Substitutions in a minibinder designed against a DUF3830 family protein

The target was a DUF3830 family protein from Clostridia.

Target sequence: MSKSEFIMRWPEFDKQVRCRPIHHNRELFDWFMSNLPTKCVQTVTVVAGLQLYMQNVKMPKVECNWIQENQPLEYMADYPVGRFMFFMTAGYVANFTVKAGYATEPMPYPTWAEVADEDKETFVTVANAIWESLLMDKKTYHVEFFAAED

Starting binder sequence: HKYSRAERRRLRRRLQRLKQKVKAGFNKAMRDAAEAEERGDPHPDKAFKEFVSEHEPEIREIDQIWKKLDE

Backbone model:
């Protein structure tokens, strides 16, 4: 199994994309990989821009707080489409988003992964479909994360 | 560019006002969904769907603004 690539898959769309570490925060990437496979309902951040939003409530609370406080940070407006970020709400509720379009939240957050360049067109297509389906049908979708095969 | 710099600034200001209108409801819906998922609720996204229904006009305008700013 790969230690440097995970798959983000949407069963309901029969689509998936490859995701890889970026130039920093490898410890957060490795931590995320150690919790795979996982799945959740994927929503959107609405108020923070067009970002897909995933909650992972099974994370150890102490580690999640430490990770957020001690990782290099980037502003949402500055990082590219396909970039994953991590943040906590209400103390220790760990959250992940991945940027799919315009983002305006002024706070910086730790970024740790990115959708592979060759898969970004697929990613944007699915993300827009999720966003439109939410508005038209008030519907959410499942997302799966698993380590890529070597 | 489809929209001028001044038009984009006005859109961003309107977007911030809309965000303030819905932010408390969004944060509550996300917390409720996370708690429901943690306890194994069969419909963990119910609170988020209710939030979307409650704020539909604001969310539609937010979406329109996002699309304009992405152009």
């Amino acid at each position: 199994m790969s230690k440097s690539e995970f798959i983000m898959r949407w069963p309901e769309f029969d689509k998936q994309v490859r995701c890889r570490p970026i130039h920093h925060n490898r410890e957060l990437f490795d931590w995320f990989m150690s919790n795979l496979p996982t799945k959740c309902v994927q929503t959107v951040t609405v108020v923070a821009g067009l970002q897909l939003y995933m909650q992972n409530v099974k994370m150890p609370k102490v580690e999640c707080n430490w990770i957020q406080e001690n990782q290099p940070l980037e502003y949402m407006a500055d990082y590219p489409v396909g970039r994953f970020m991590f943040f906590m709400t209400a103390g220790y509720v760990a959250n992940f988003t991945v940027k799919a379009g315009y983002a305006t939240e002024p706070m910086p957050y730790p970024t740790w992964a990115e959708v592979a360049d060759e898969d970004k067109e697929t990613f944007v297509t699915v993300a827009n479909a999720i966003w439109e389906s939410l508005l038209m049908d008030k519907k959410t979708y499942h997302v799966e994360f698993f380590a890529a095969e070597d | 560019h489809k929209y001028s710099r001044a038009e984009r600034r006005r859109l961003r200001r309107r977007l911030q006002r809309l965000k303030q209108k819905v932010k408390a409801g969004f944060n509550k819906a996300m917390r409720d969904a996370a708690e429901a998922e943690e306890r194994g609720d069969p419909h963990p996204d119910k609170a988020f769907k209710e939030f979307v229904s409650e704020h539909e006009p604001e969310i539609r305008e937010i979406d329109q603004i996002w699309k304009k700013l992405d152009e």

All structures and binding effects described here were computed, and none of them is an experimental measurement.

The first variant combined R12F, D63V and D70Y and was predicted to bind worse than the starting design. In the binder's second helix, D63 had hydrogen-bonded to target W131 and lain against both W131 and L135, close to the like charge of E132. Valine removed that charge but kept only the packing on W131. Y70 still met target Y102 but lacked the aspartate's hydrogen bond to its backbone, and F12, in the first helix, made no lasting contact. Binder K67 also lost its salt bridge to target E132. The lost polar contacts may have mattered, although no single substitution could be blamed.

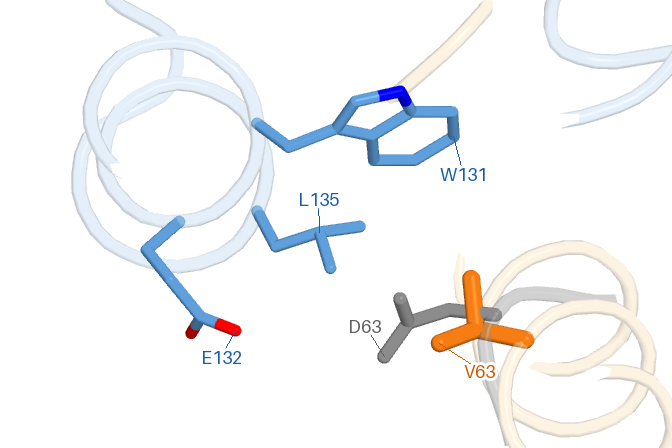
D63V beside target W131, E132 and L135, with the old side chain in gray, the new one in orange and target residues in blue. Each close-up shows one of several predicted models, with close polar atoms joined by dashes; the text follows the consensus of the predictions, so the two can differ.

A34G, in the first helix, left predicted binding about the same. The backbone of A34 had formed a hydrogen bond with target Q55, whereas glycine only grazed Q55 and V57. Neither that bond nor the methyl group seemed essential, and the starting design was retained.

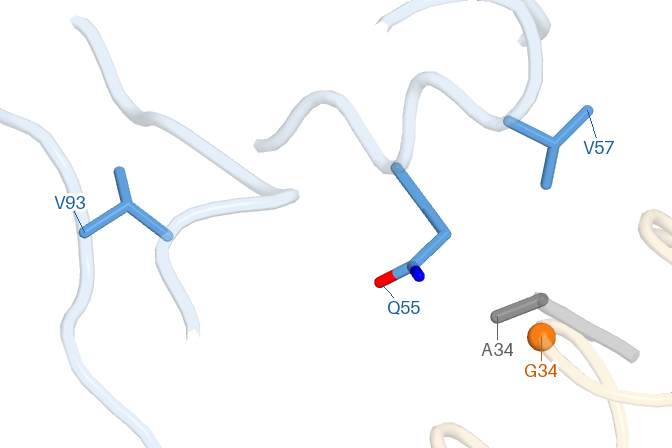
A34G with target Q55, V57 and V93.

With F26T and D45M, the binder was far less likely to bind, by the model. F26 in the first helix had covered target T45 and V47, while D45, in the loop between the helices, had touched target V41 and hydrogen-bonded to T140. Threonine offers much less nonpolar surface than phenylalanine, and methionine is a poor hydrogen-bond partner. The variant could not be placed reliably on the target, so its new contacts were unknown.

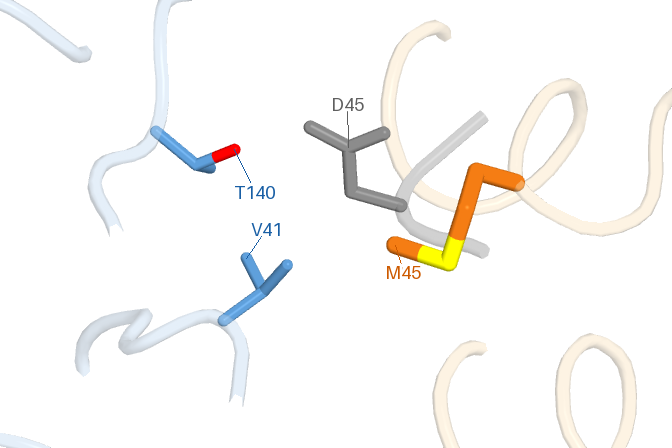
D45M near target V41 and T140, with the variant laid onto the earlier design's pose.

E37D, D63R and W66R together were expected to hurt binding greatly. Binder E37 had been only marginally in contact, but W66, in the second helix, had rested on target A48, G49, Y102 and T104 and hydrogen-bonded to the backbone of V46. No dependable pose emerged. Placing positive charges both here and beside target W131 and L135 may have been a poor match for these largely nonpolar surfaces.

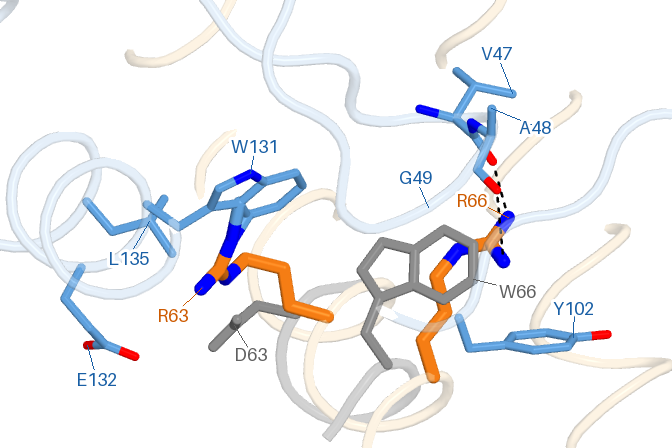
W66R and D63R with target V47, A48, G49, Y102, W131, E132 and L135.

A variant carrying V52W and L69M, both in the second helix, was expected to be a weaker binder. V52 had touched target L134 and K138. Tryptophan also reached V44, V46 and W131 and hydrogen-bonded to the L134 backbone, while M69 kept the leucine's contact with target Y102. However, binder F48 lost target L134, and binder I59 lost target V46. The large ring may have displaced its neighbors rather than filled an empty space.

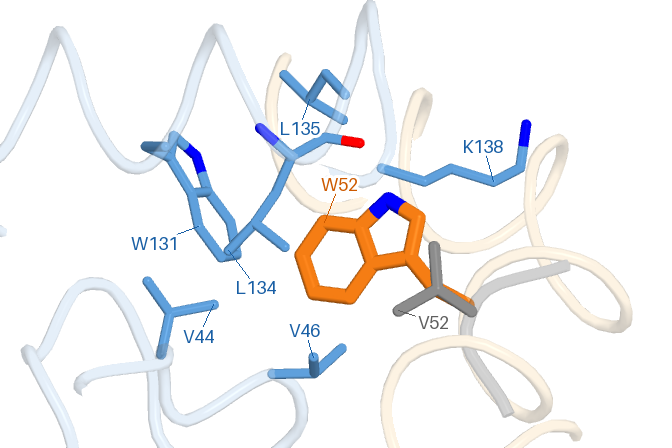
V52W among target V44, V46, W131, L134, L135 and K138.

The combination of F26V, A33R and L69F was predicted to bind far worse and yielded no trustworthy complex. It shortened the side chain covering target T45 and V47, put a long, charged residue where alanine had skimmed target Q55, and enlarged the one against target Y102. As with threonine, a small branched residue at binder position 26 may have been insufficient, but the accompanying substitutions left this uncertain.

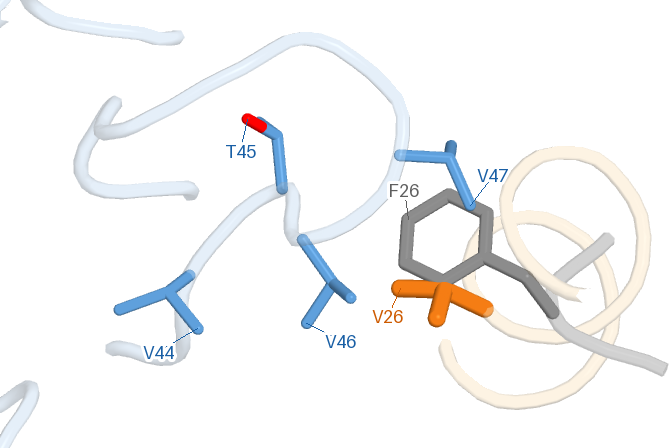
F26V near target V44, T45, V46 and V47, with the variant laid onto the earlier design's pose.

K19R made no appreciable difference to predicted binding. Like the lysine, arginine at this first-helix position lay against target V47, hydrogen-bonded to its backbone and formed a salt bridge with E105. Either long, positive side chain appeared to serve, and the starting design remained the best design so far.

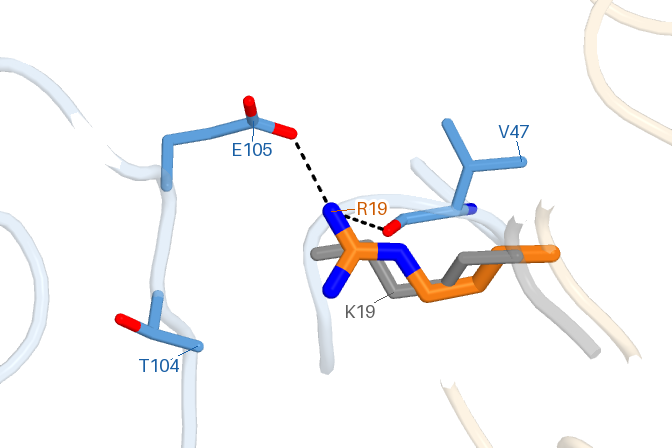
K19R with target V47, T104 and E105.

N27F, A34V and D63L were together expected to help, and this variant became the best design so far. L63 gave up the aspartate's hydrogen bond to target W131 but kept the packing on both W131 and L135, without a negative charge beside E132. Binder R60 also settled against target L135. In the first helix, F27 brushed target F87, where asparagine had made no stable contact, and V34 lightly touched Q55 and N56 without the earlier backbone hydrogen bond. A better nonpolar match at position 63 was a plausible explanation, but that substitution was not tested alone.

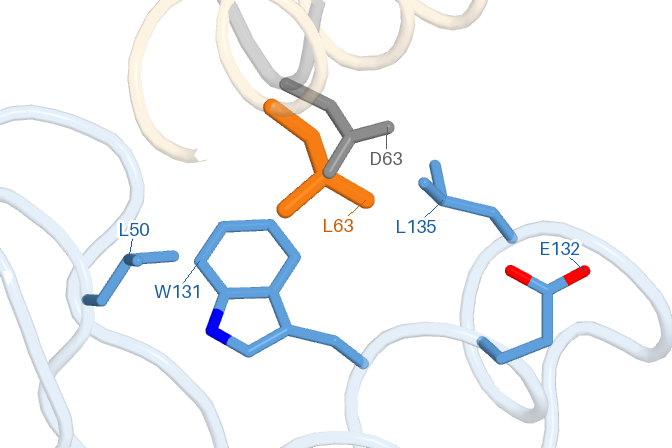
D63L with target L50, W131, E132 and L135.

F26L was predicted to bind about as well as the best design so far and was not adopted. Phenylalanine had spanned target T45, V46 and V47, while leucine contacted only V46. An aromatic ring was thus apparently dispensable at this position when a sizeable hydrophobic side chain took its place.

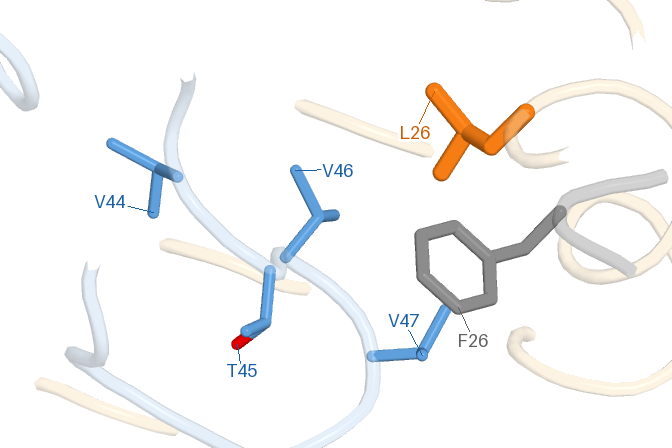
F26L with target V44, T45, V46 and V47.

By the model, a variant with F26T, L63D and L69Y was much less likely to bind, and its position on the target was unresolved. Each substitution put a polar group where a nonpolar side chain had met the target: binder position 26 at T45 to V47, position 63 at W131 and L135, and position 69 at Y102. Aspartate at 63 had been compatible with a pose in the starting design, so that reversion alone was unlikely to explain the whole loss.

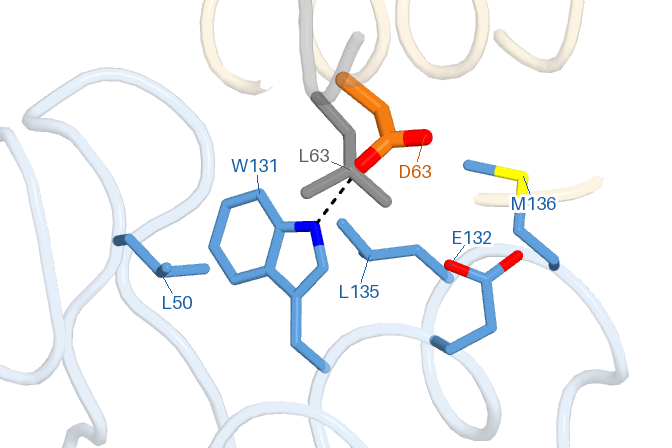
L63D with target L50, W131, E132, L135 and M136.

F26Y, I59A and L69Y gave what was expected to be a far weaker binder, again without a credible pose. I59, in the second helix, had lain against target V46 and L135, which alanine would struggle to reach. The tyrosines added hydroxyl groups at binder positions 26 and 69, where the contacts had been nonpolar. Lost packing or poorly accommodated hydroxyls could each have contributed.

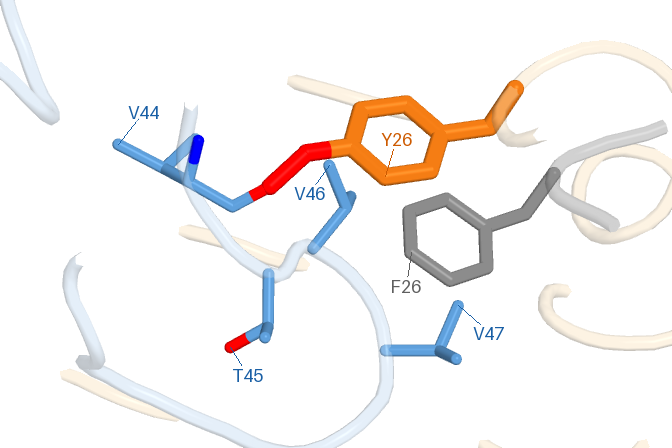
F26Y with target V44, T45, V46 and V47.

E37D on its own was predicted to bind better and was carried forward. The glutamate, in the first helix, had made no persistent contact with the target. Aspartate packed against target V41 and hydrogen-bonded to H142, while binder M30 gained target Q42 and binder K67 gained target W131. Since the charge was unchanged, the shorter side chain probably held its carboxylate in a more useful place. The earlier loss with E37D, D63R and W66R therefore more likely came from the arginines.

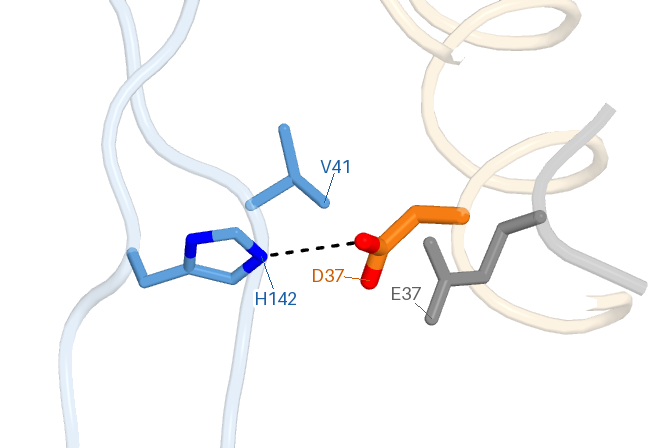
E37D with target V41 and H142, with the old binder laid onto the new pose.

Adding M30F and R60Y produced an expected stronger binder, which became the best design so far. M30, in the first helix, had contacted target V41, Q42, T43 and Y53. Phenylalanine kept these and extended to M54, Q55 and T140, suggesting that a broad, flat ring suited these strands. Y60 lay against target L135 as arginine had, and binder L63 gained target V46, although binder S53 exchanged a hydrogen bond to target K138 for packing. The contacts pointed toward F30, but the two substitutions were not separated.

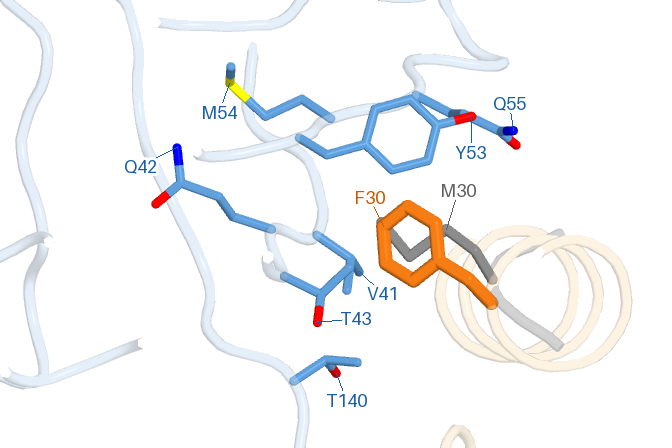
M30F against target V41, Q42, T43, Y53, M54, Q55 and T140.

R12E, K49I and L63V were expected to hurt substantially. Binder position 12 remained at the fringe of target Y102, and I49, in the second helix, added target T140 to the lysine's contact with K138. L63 had reached target V46, W131, L134 and L135, but valine retained only W131, as in the first variant. The binder also shifted on the target, and its F30 lost V41 and Q42. Valine may have been too short for this hydrophobic patch, though the other substitutions could also have moved the binder.

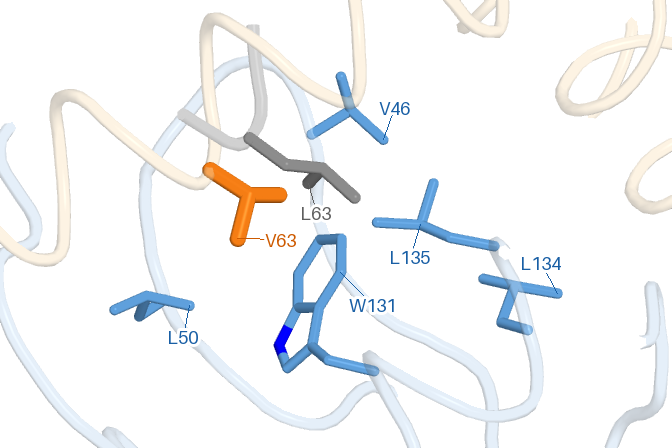
L63V with target V46, L50, W131, L134 and L135.

The variant with E38G, W66L and L69Y was predicted to bind much worse, and the model could not settle on a complex. Binder E38 had rested against target V57 and K58; glycine removed that side chain and tends to destabilize helices. W66 had covered target V47 through L50, Y102, T104 and W131, and L69 had adjoined Y102. This result alone could not show which change mattered.

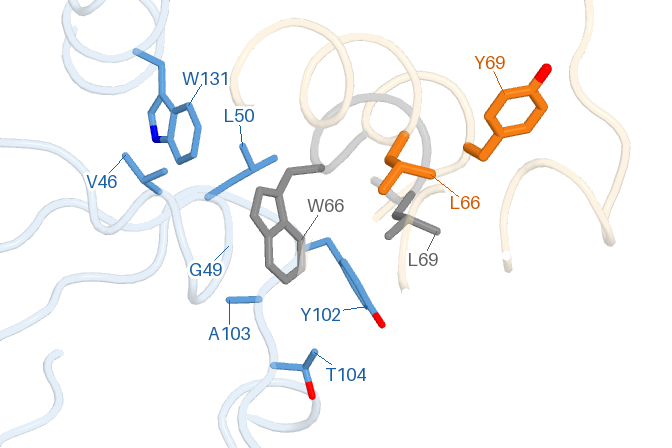
W66L and L69Y near target V46, G49, L50, Y102, T104 and W131, with the variant laid onto the earlier design's pose.

D45E with F48M had little effect on expected binding and was not retained. The binder's loop aspartate had hydrogen-bonded to target T140, including its backbone, whereas glutamate only just reached that residue. F48, in the second helix, had contacted target L134, K138, K139 and T140, and methionine kept only T140. New packing of binder F26 on target T45 and Y53, and of binder D37 on target H142, may have offset these losses.

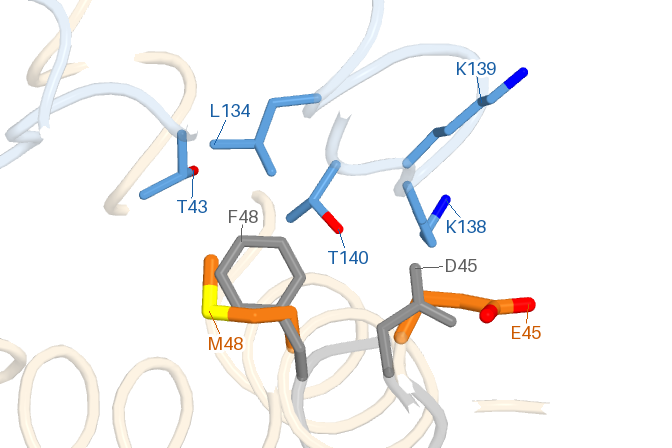
F48M and D45E with target T43, L134, K138, K139 and T140.

W66L alone was about as likely to bind, by the model, as the best design so far, which stayed unchanged. Leucine lost the hydrogen bond to the target V46 backbone and much of the tryptophan's reach, keeping G49, L50 and Y102. The contacts did not explain why so much could be spared. The result did suggest that the preceding loss with W66L had required E38G, L69Y or both.

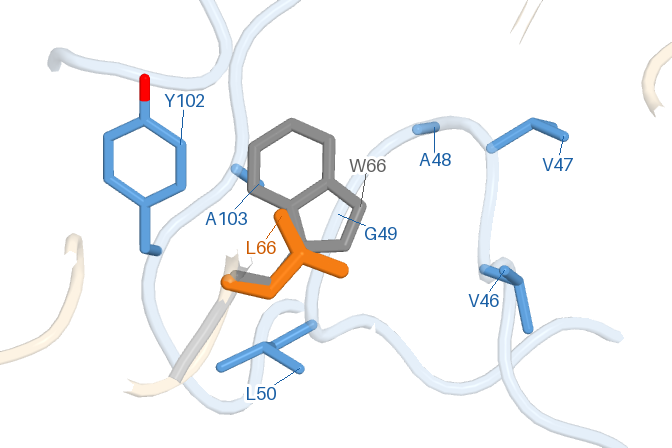
W66L with target V46 through L50, Y102 and A103.

R31Y, L63N and L69I were predicted to make a much weaker binder. R31, in the first helix, had touched target V93, while tyrosine instead packed on Y53 and Q55 and hydrogen-bonded to Y53. I69 stayed against target Y102. N63 kept only target W131 of the leucine's hydrophobic partners, and binder W66 and D70 both lost target L50. The new tyrosine contacts thus accompanied a loosening along the second helix, possibly caused by the polar asparagine.

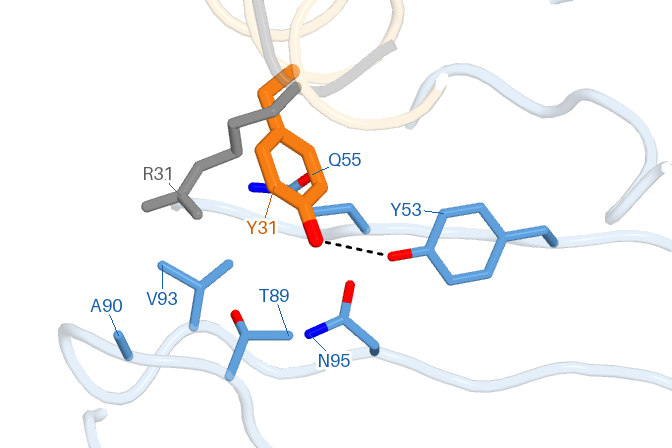
R31Y with target Y53, Q55, T89, A90, V93 and N95.

With F27R and F30Y, binding was predicted to be far worse. Binder F27 had by then come to lie on target V47 and Y53, and arginine found no consistent partner. Y30 hydrogen-bonded to the target V44 backbone but, of the phenylalanine's broad packing, kept only T43. Its hydroxyl may have drawn the ring out of place, although losing the F27 ring could have mattered as much.

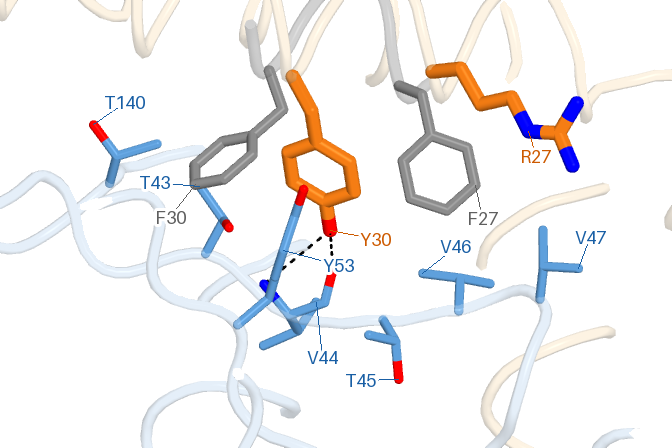
F30Y and F27R with target T43 through V47, Y53 and T140.

The best design overall carried N27F, M30F, A34V, E37D, R60Y and D63L. It was predicted to bind far better than the starting design, and its interface was modelled with confidence.

Final binder sequence: HKYSRAERRRLRRRLQRLKQKVKAGFFKAFRDAVEADERGDPHPDKAFKEFVSEHEPEIYEILQIWKKLDE

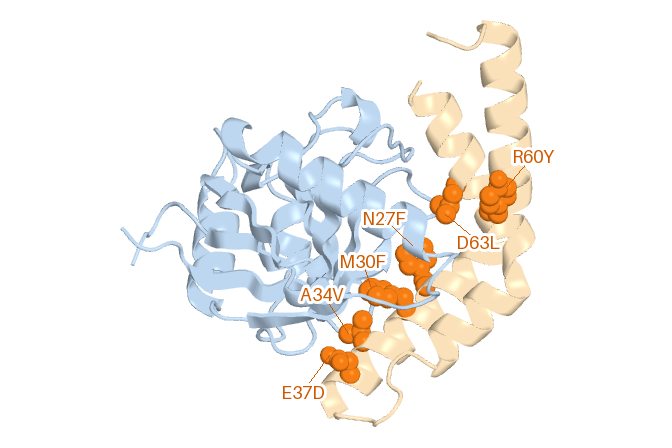
The final complex, with the target in pale blue, the binder in pale orange and side chains that differ from the start as orange spheres.

For this target, the predictions favored nonpolar packing from both binder helices. On the first, they favored phenylalanine at position 30 over target V41 to T43 and Y53 to Q55, phenylalanine at 27 against V47 and Y53, and phenylalanine or leucine at 26 beside V46. On the second, they favored leucine at 63 against target V46, W131, L134 and L135, and accepted tryptophan or leucine at 66 near G49, L50 and Y102. Among polar residues, aspartate at 37, paired with target H142, was the only substitution predicted to help on its own, and lysine or arginine served at 19 beside the target V47 backbone.

The predictions disfavored variants with threonine, valine or tyrosine at binder position 26, arginine at 27 with tyrosine at 30, tryptophan at 52, alanine at 59, arginine at 66, a shorter or polar replacement for L63, or any tested replacement for L69. These substitutions all came in combinations, so their individual costs remained uncertain.